# Design review: a helical minibinder against TsaE

## The starting interface

The target is TsaE, a bacterial protein involved in making the tRNA modification threonylcarbamoyladenosine.

Target sequence: MTASEVYETASPEATEALGEALSKGFKSGDVIALIGELGAGKTCFVRGAAKGIGAVSRVKSPSFTLVNIYEGGKFALYHLDLYRLSNADEFYNAGLEEYVYARGVCVIEWADKVPALLKDCGVVIRFTHSGEKERVITVERRDE

Starting design, 82 residues: SLLDRAEALGAELMDFADWAENLTKRIIRRLKDSLEAMSPGAGEQRRITAFLIRVREAILEEVNKFKSEVEEFRRMLAEIRQ

A model of the two together, with the target as the first chain:
Amino acid sequence: MTASEVYETASPEATEALGEALSKGFKSGDVIALIGELGAGKTCFVRGAAKGIGAVSRVKSPSFTLVNIYEGGKFALYHLDLYRLSNADEFYNAGLEEYVYARGVCVIEWADKVPALLKDCGVVIRFTHSGEKERVITVERRDE
Amino acid sequence: SLLDRAEALGAELMDFADWAENLTKRIIRRLKDSLEAMSPGAGEQRRITAFLIRVREAILEEVNKFKSEVEEFRRMLAEIRQ
């Protein structure tokens, strides 16, 4: 069963605030796909989400430059950015799926680079331009 | 204080319960998707997959019972703090 919510934001600050607000409902074990063009607000959203869970630090993995780990909050937030991923095999060979199963919340930009991964995402958030600074952000929740 | 430590434990148990619920639901979804994709002629594999789904559904039921107990515990602590 799928539920869908639509939000409109007029600025990067508003997109960040939406991330902060929505993260209050995140629960450990959630895997969230962020889909949208470069510059559509995905990273602003993540910054907000990290703030909303009360994260106090961000650590970039020295072994996996695609991974940022936000710690100190309600739970860990794993931010995976797959933009530079060449193919799905690279994702699995790098062991990145461990973050998908980890305690905490996993937020994945460009998750469609690994189609099988999208099937594991209980939440898919799509970012589209509706104007120069305006965005339409659609949240699709697959599970009840 | 004892209350502070109890509240920290409650939060940790809730985090674990949420994680276990979400992970188990995801595994069930994968198994159901796999079952739907199997050919009708894969009878043994279909039966094994169906059995695994039932096992995971039983696990999910127990996780939900545990989660309810943790929620009640946290409610009690909130009342005490008042």

All structures here are computed, and changes in binding come from a prediction model's assessment of each interface, not from measurement.

The binder lays its first helix across several TsaE loops and the ends of neighbouring helices. Binder Glu12, Asp15 and Phe16 gather around target Arg103, while binder Trp19 and Asn22 hydrogen-bond to the loop containing target Ser28. Further along, binder Leu23, Arg26 and Arg30 face the surface around target Tyr101 and Asp120. The second helix has little contact, though its Lys67 lies near target Lys27.

Each mutant is built on and compared with the reference, the best design so far. Mutations always refer to the binder.

## The central face of the first helix

Arg26Thr + Arg29His is predicted to diminish binding. In the reference, binder Arg26 hydrogen-bonds to the backbone of target Gly29 and Val100, while binder Arg29 sits near the like-charged target Arg142. The mutant cannot be placed reliably. Threonine's short reach may cost more than easing the repulsion gains.

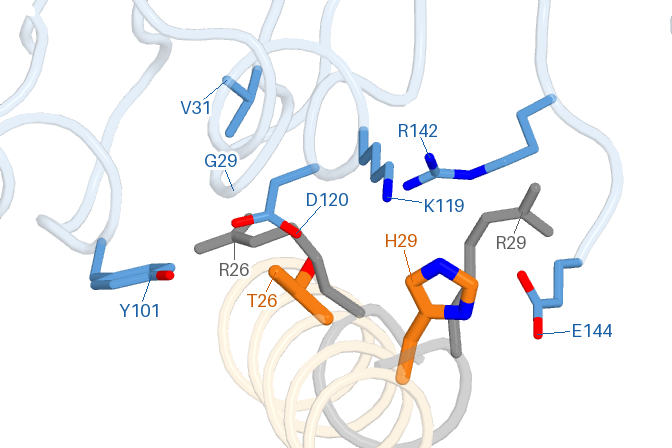
Arg26Thr + Arg29His near target Gly29, Asp120 and Arg142, with old side chains gray, new ones orange and target residues blue. In every panel, a dashed line is a polar contact in that particular model; the text goes by what most predictions agree on, which may be fewer bonds.

With Arg26Leu + Arg30Ile, predicted affinity decreases. Binder Arg30 normally hydrogen-bonds to target Tyr101 and forms a salt bridge with target Asp120. Aliphatic side chains cannot reproduce either arginine's polar contacts, a plausible cause, although the mutant's binding geometry is uncertain.

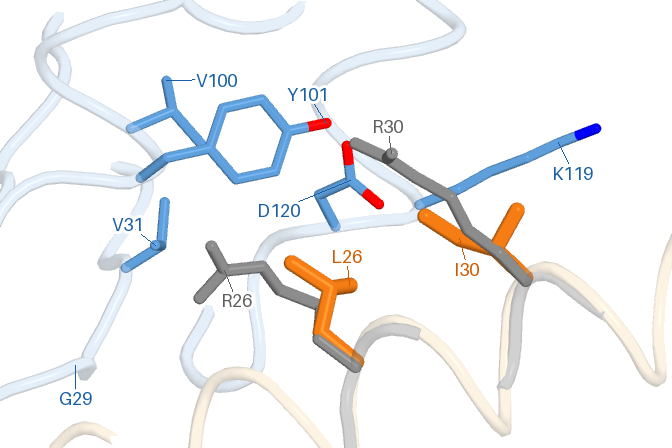
Arg26Leu + Arg30Ile laid onto the earlier design's pose, beside target Val100, Tyr101 and Asp120.

Phe16Tyr + Asp18Ser weakens the modelled interaction. The original phenylalanine rests against target Arg103, and the aspartate against target Lys27. Either the added ring hydroxyl or the lost negative charge could be responsible, and there is no dependable pose to distinguish them.

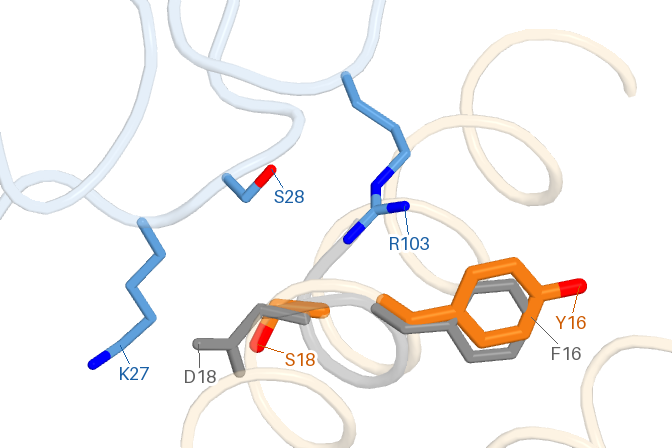
Phe16Tyr + Asp18Ser with target Lys27, Ser28 and Arg103.

For Trp19Tyr + Lys67Trp, predicted affinity decreases sharply. Binder Trp19 lies against target Ser28 and Arg103 and hydrogen-bonds to the backbone of target Tyr101. Tyrosine may be unable to span that site as the indole does. However, the complex is poorly defined, and the new tryptophan near target Lys27 could also contribute.

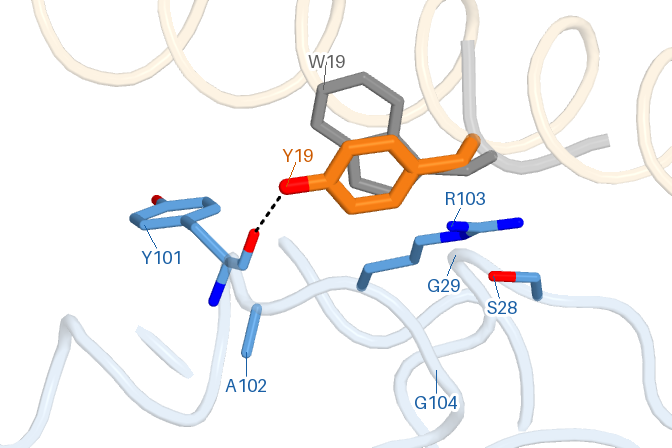
Trp19Tyr among target Ser28, Tyr101 and Arg103.

## The second helix and contacts along the first

Asn64Arg + Glu69Arg is predicted to boost binding, and this mutant becomes the reference. Neither second-helix position touches TsaE consistently, before or after. The binder becomes more positive, but direct contacts do not explain the gain.

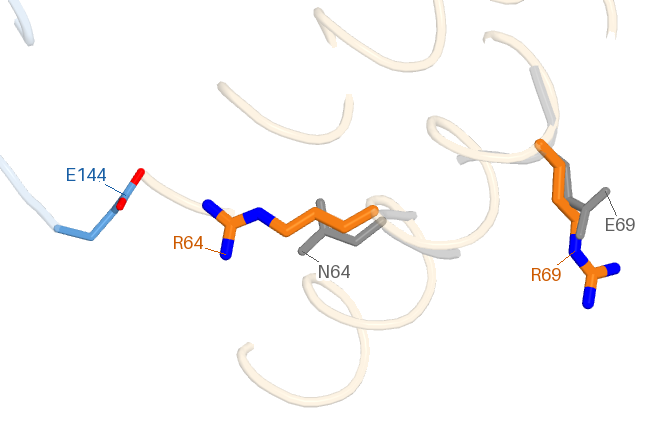
Asn64Arg + Glu69Arg, shown with target Glu144.

The modelled interaction gets weaker with Asp15Asn. Aspartate makes a hydrogen bond to target Ser28 and a salt bridge with target Arg103, whereas asparagine bonds to the backbone of target Lys74. Since the side chains are similar in size, the result points to a need for the carboxylate.

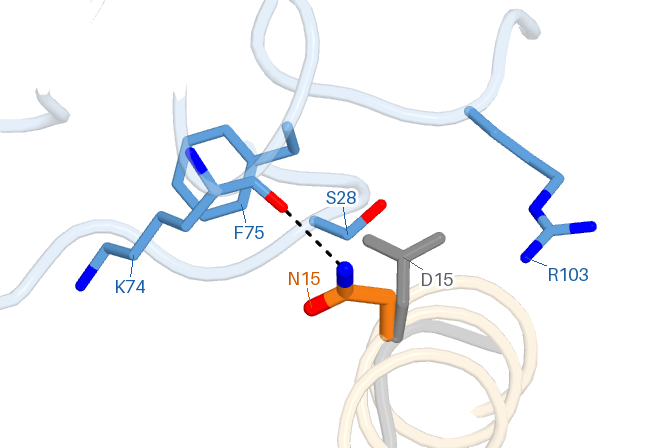
Asp15Asn beside target Ser28, Lys74 and Arg103.

Arg26Phe lowers predicted affinity on this reference. Phenyl cannot supply arginine's hydrogen bonds to the backbone of target Gly29 and Val100, and no trustworthy arrangement emerges to show anything replacing them.

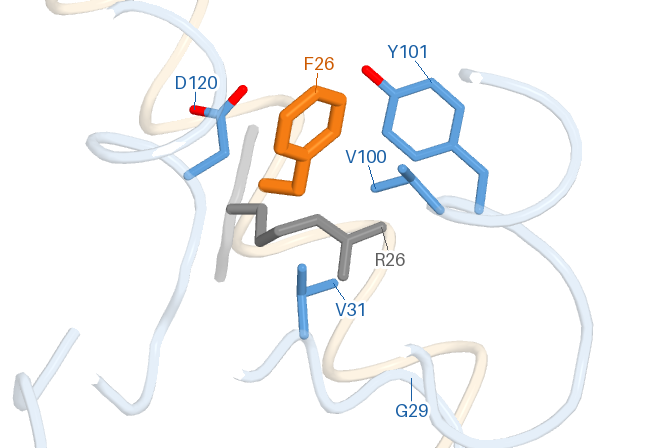
Arg26Phe near target Gly29, Val31, Val100 and Tyr101.

Ile28Val + Asp33Asn strengthens the modelled interaction, and both mutations are carried forward. Binder position 28 has no stable target contact in either form. The new Asn33 hydrogen-bonds to target Asp120, which the aspartate did not engage. Binder Arg29 also gains packing and a backbone hydrogen bond there, and binder Arg30 gains a salt bridge with target Glu97. A neutral amide plausibly suits this acidic neighbour better, though the two mutations are not tested separately.

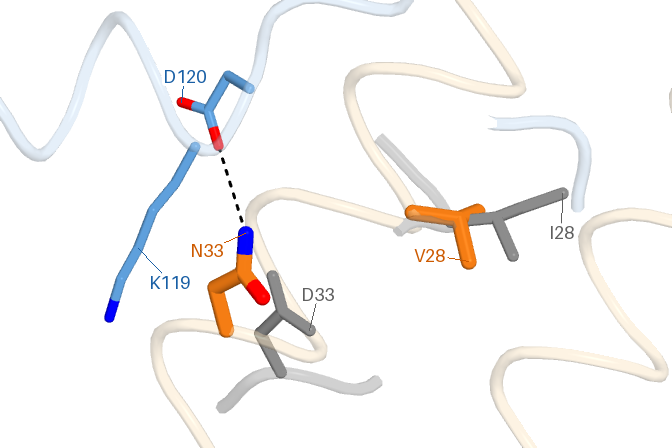
Ile28Val + Asp33Asn with target Lys119 and Asp120.

## Polar contacts at the target's loops and C-terminal region

Predicted affinity decreases with Phe16Ile + Lys32Pro. Isoleucine still touches target Arg103, but proline gives up the lysine's salt bridge with target Glu144. Binder Asn33 loses its hydrogen bond to target Asp120, and binder Arg29 its packing there. Proline may distort this stretch of helix, although an effect of isoleucine cannot be excluded.

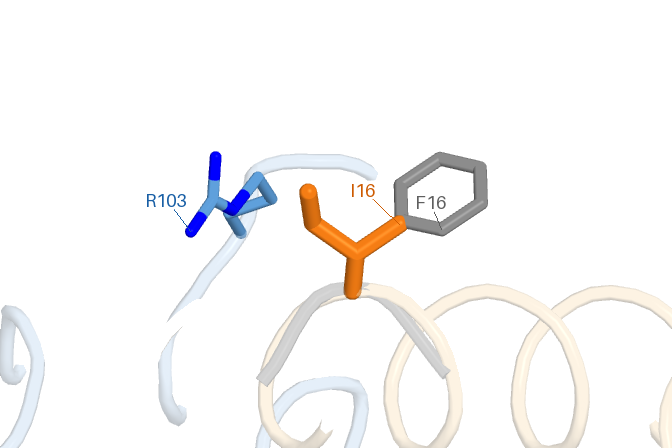
Phe16Ile against target Arg103.

Asn33Gly is expected to diminish binding. The hydrogen bond to target Asp120 disappears, as do the salt bridges from binder Lys32 and Arg56 to target Glu144. Glycine removes the amide and may also loosen the helix, which would account for the wider losses.

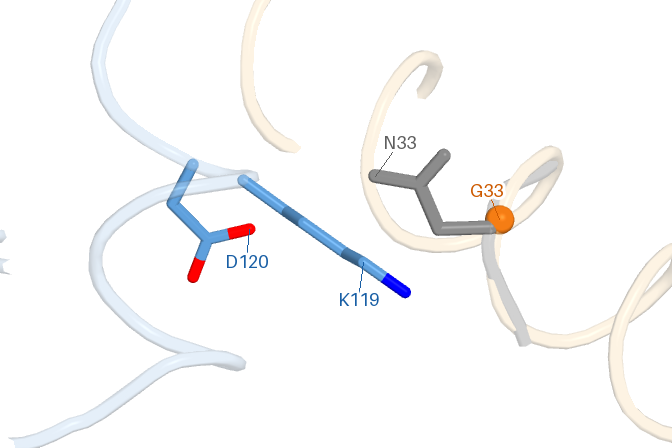
Asn33Gly opposite target Lys119 and Asp120.

Arg56Phe makes the modelled interaction weaker. The arginine reaches from the second helix to pair with target Glu144, while phenylalanine finds no lasting partner. The links from binder Lys32 to target Glu144 and from binder Asn33 to target Asp120 also go, suggesting that the charge helps hold this end in place.

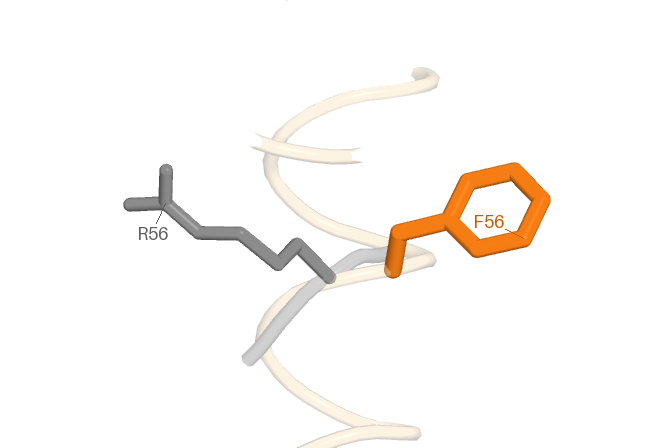
Arg56Phe with the old binder laid onto the new pose and no target residue close enough to draw.

With Asn22Lys, predicted affinity goes down. Lysine forms a salt bridge with target Asp30 but lacks asparagine's hydrogen bond to the backbone of target Ser28. More distant bonds to target Asp120 and Glu144 are lost too. The compact amide seems to fit this loop better than a long, complementary charge.

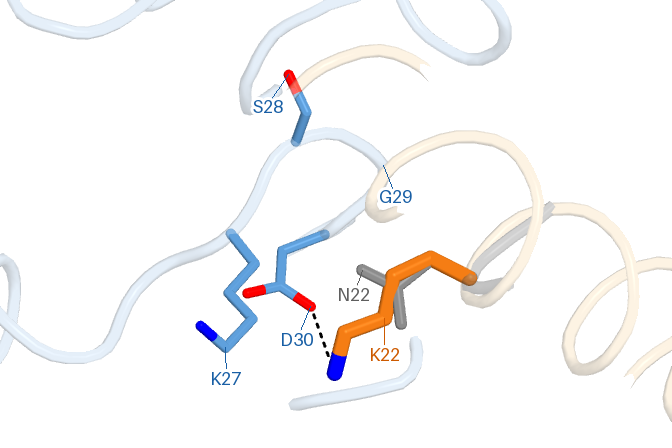
Asn22Lys alongside target Ser28, Gly29 and Asp30.

Arg29Asn + Arg30Gln is predicted to reduce binding. Binder Arg29 hydrogen-bonds to the backbone of target Asp120 and Arg142, whereas asparagine only grazes target Lys119. Glutamine hydrogen-bonds to target Tyr101 and Asp120 but cannot keep the salt bridges with target Glu97 and Asp120. Lost reach and lost charge are both plausible causes.

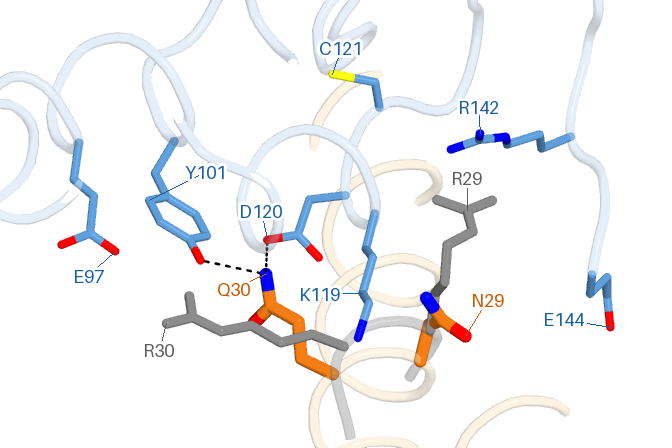
Arg29Asn + Arg30Gln among target Glu97, Tyr101, Asp120 and Arg142.

## The surface around target Tyr101 and its flanks

Arg26Phe, made on the current reference, increases predicted affinity greatly and is carried forward. The ring trades arginine's backbone hydrogen bonds for packing against target Val31, Val100, Tyr101 and Asp120, a largely nonpolar recess. Binder Trp19 also gains contact with target Ala102. The earlier, unfavorable Arg26Phe mutant differs only in lacking Ile28Val + Asp33Asn. Perhaps the polar contacts that came with that pair now hold the helix well enough to make Arg26's hydrogen bonds dispensable.

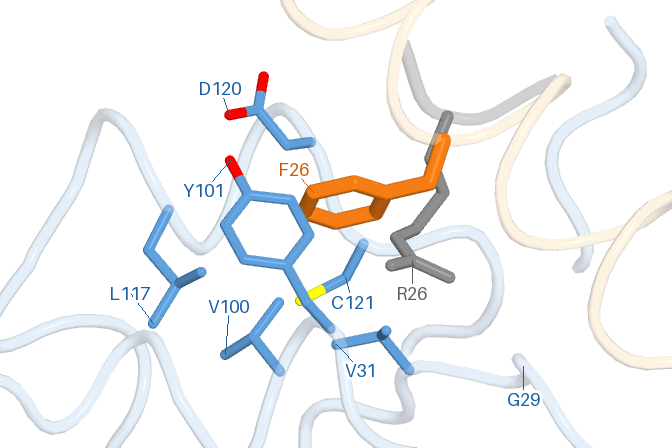
Arg26Phe among target Val31, Val100, Tyr101 and Asp120.

The modelled interaction weakens with Phe26His. Histidine keeps much of the packing and adds a hydrogen bond to the backbone of target Asp120, but no longer touches target Val100. Binder Arg30 also loses its salt bridge with target Asp120. The smaller, more polar ring probably fills the recess less well.

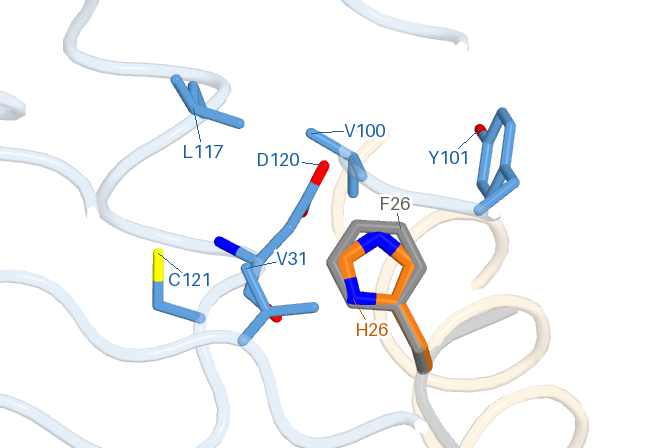
Phe26His beside target Val31, Val100, Tyr101 and Asp120.

Glu12Trp leaves predicted affinity about the same, so the reference keeps glutamate. The salt bridge with target Arg103 gives way to packing and a backbone hydrogen bond with the same residue, apparently an even exchange.

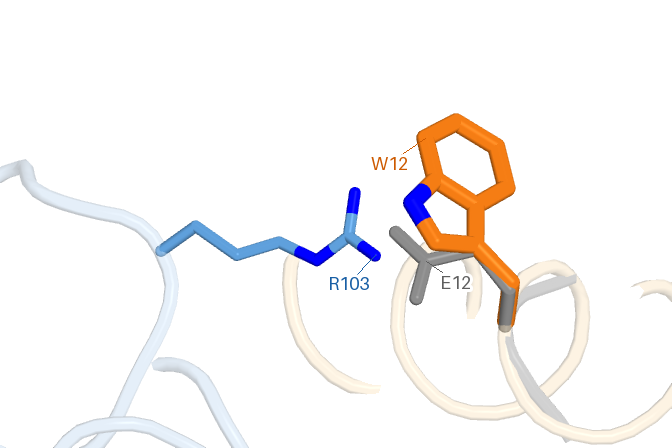
Glu12Trp next to target Arg103.

Phe26Val + Arg30Phe is predicted to diminish binding severely. Valine is much smaller than the ring it replaces, and phenylalanine cannot pair with target Glu97 or Asp120. No reliable pose is found, but the mutations likely remove both the nonpolar fit and its neighbouring charge pairing.

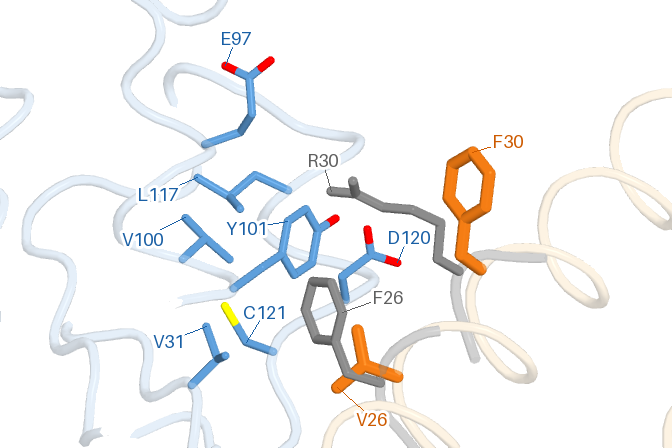
Phe26Val + Arg30Phe with target Val31, Glu97, Tyr101 and Asp120.

Asn33Gln brings a large decrease in predicted affinity. Glutamine still touches target Lys119 and hydrogen-bonds to target Asp120, but lacks the bond that asparagine makes in this reference to the backbone of target Lys119. The extra methylene may misplace the amide, though this small contact change does not fully explain so large a loss.

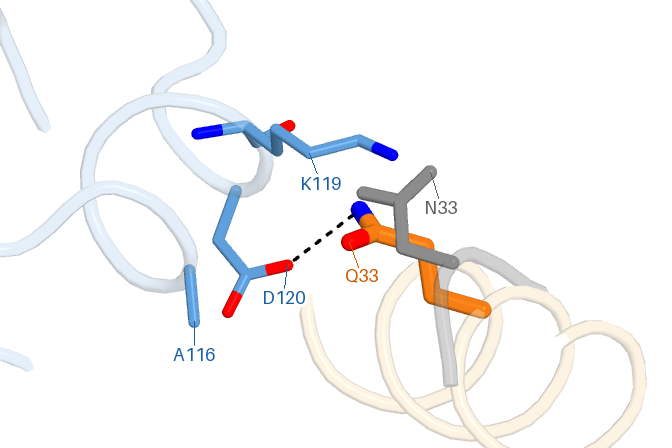
Asn33Gln near target Ala116, Lys119 and Asp120.

## The interface as a whole

The best design carries Arg26Phe + Ile28Val + Asp33Asn + Asn64Arg + Glu69Arg. Its predicted binding is far stronger than that of the starting design, and its interface is modelled with confidence.

Final design: SLLDRAEALGAELMDFADWAENLTKFIVRRLKNSLEAMSPGAGEQRRITAFLIRVREAILEEVRKFKSRVEEFRRMLAEIRQ

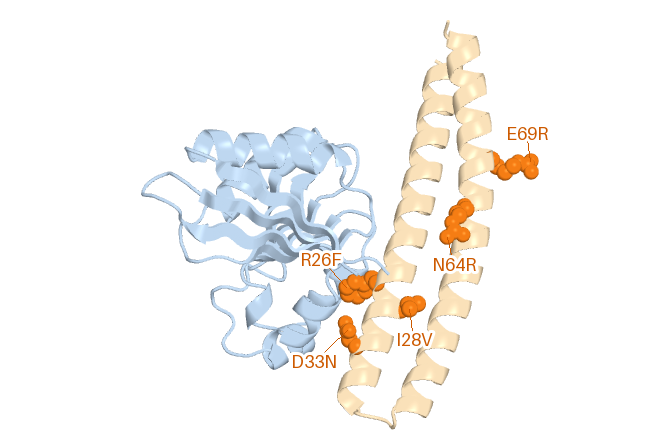
The final complex, with TsaE pale blue, the binder pale orange and side chains that differ from the start as orange spheres.

The predictions favor a helix with aromatic packing flanked by well-placed polar groups. Toward target Ser28 and Arg103, they favor a carboxylate at binder position 15, a short amide at 22 and probably tryptophan at 19, while position 12 accepts glutamate or tryptophan. At the other end, they favor binder Asn33 against target Lys119 and Asp120, and binder Arg56 against target Glu144. Arginines at binder positions 29 and 30 also appear useful, although they are changed only in paired mutations.

Between these regions, phenylalanine is preferred at binder position 26, but only with Val28 and Asn33 in place. The predictions argue against neutralizing binder position 15, placing lysine at 22, swapping the ring at 26 for histidine, lengthening or removing the side chain at 33, and probably putting proline in the contact helix.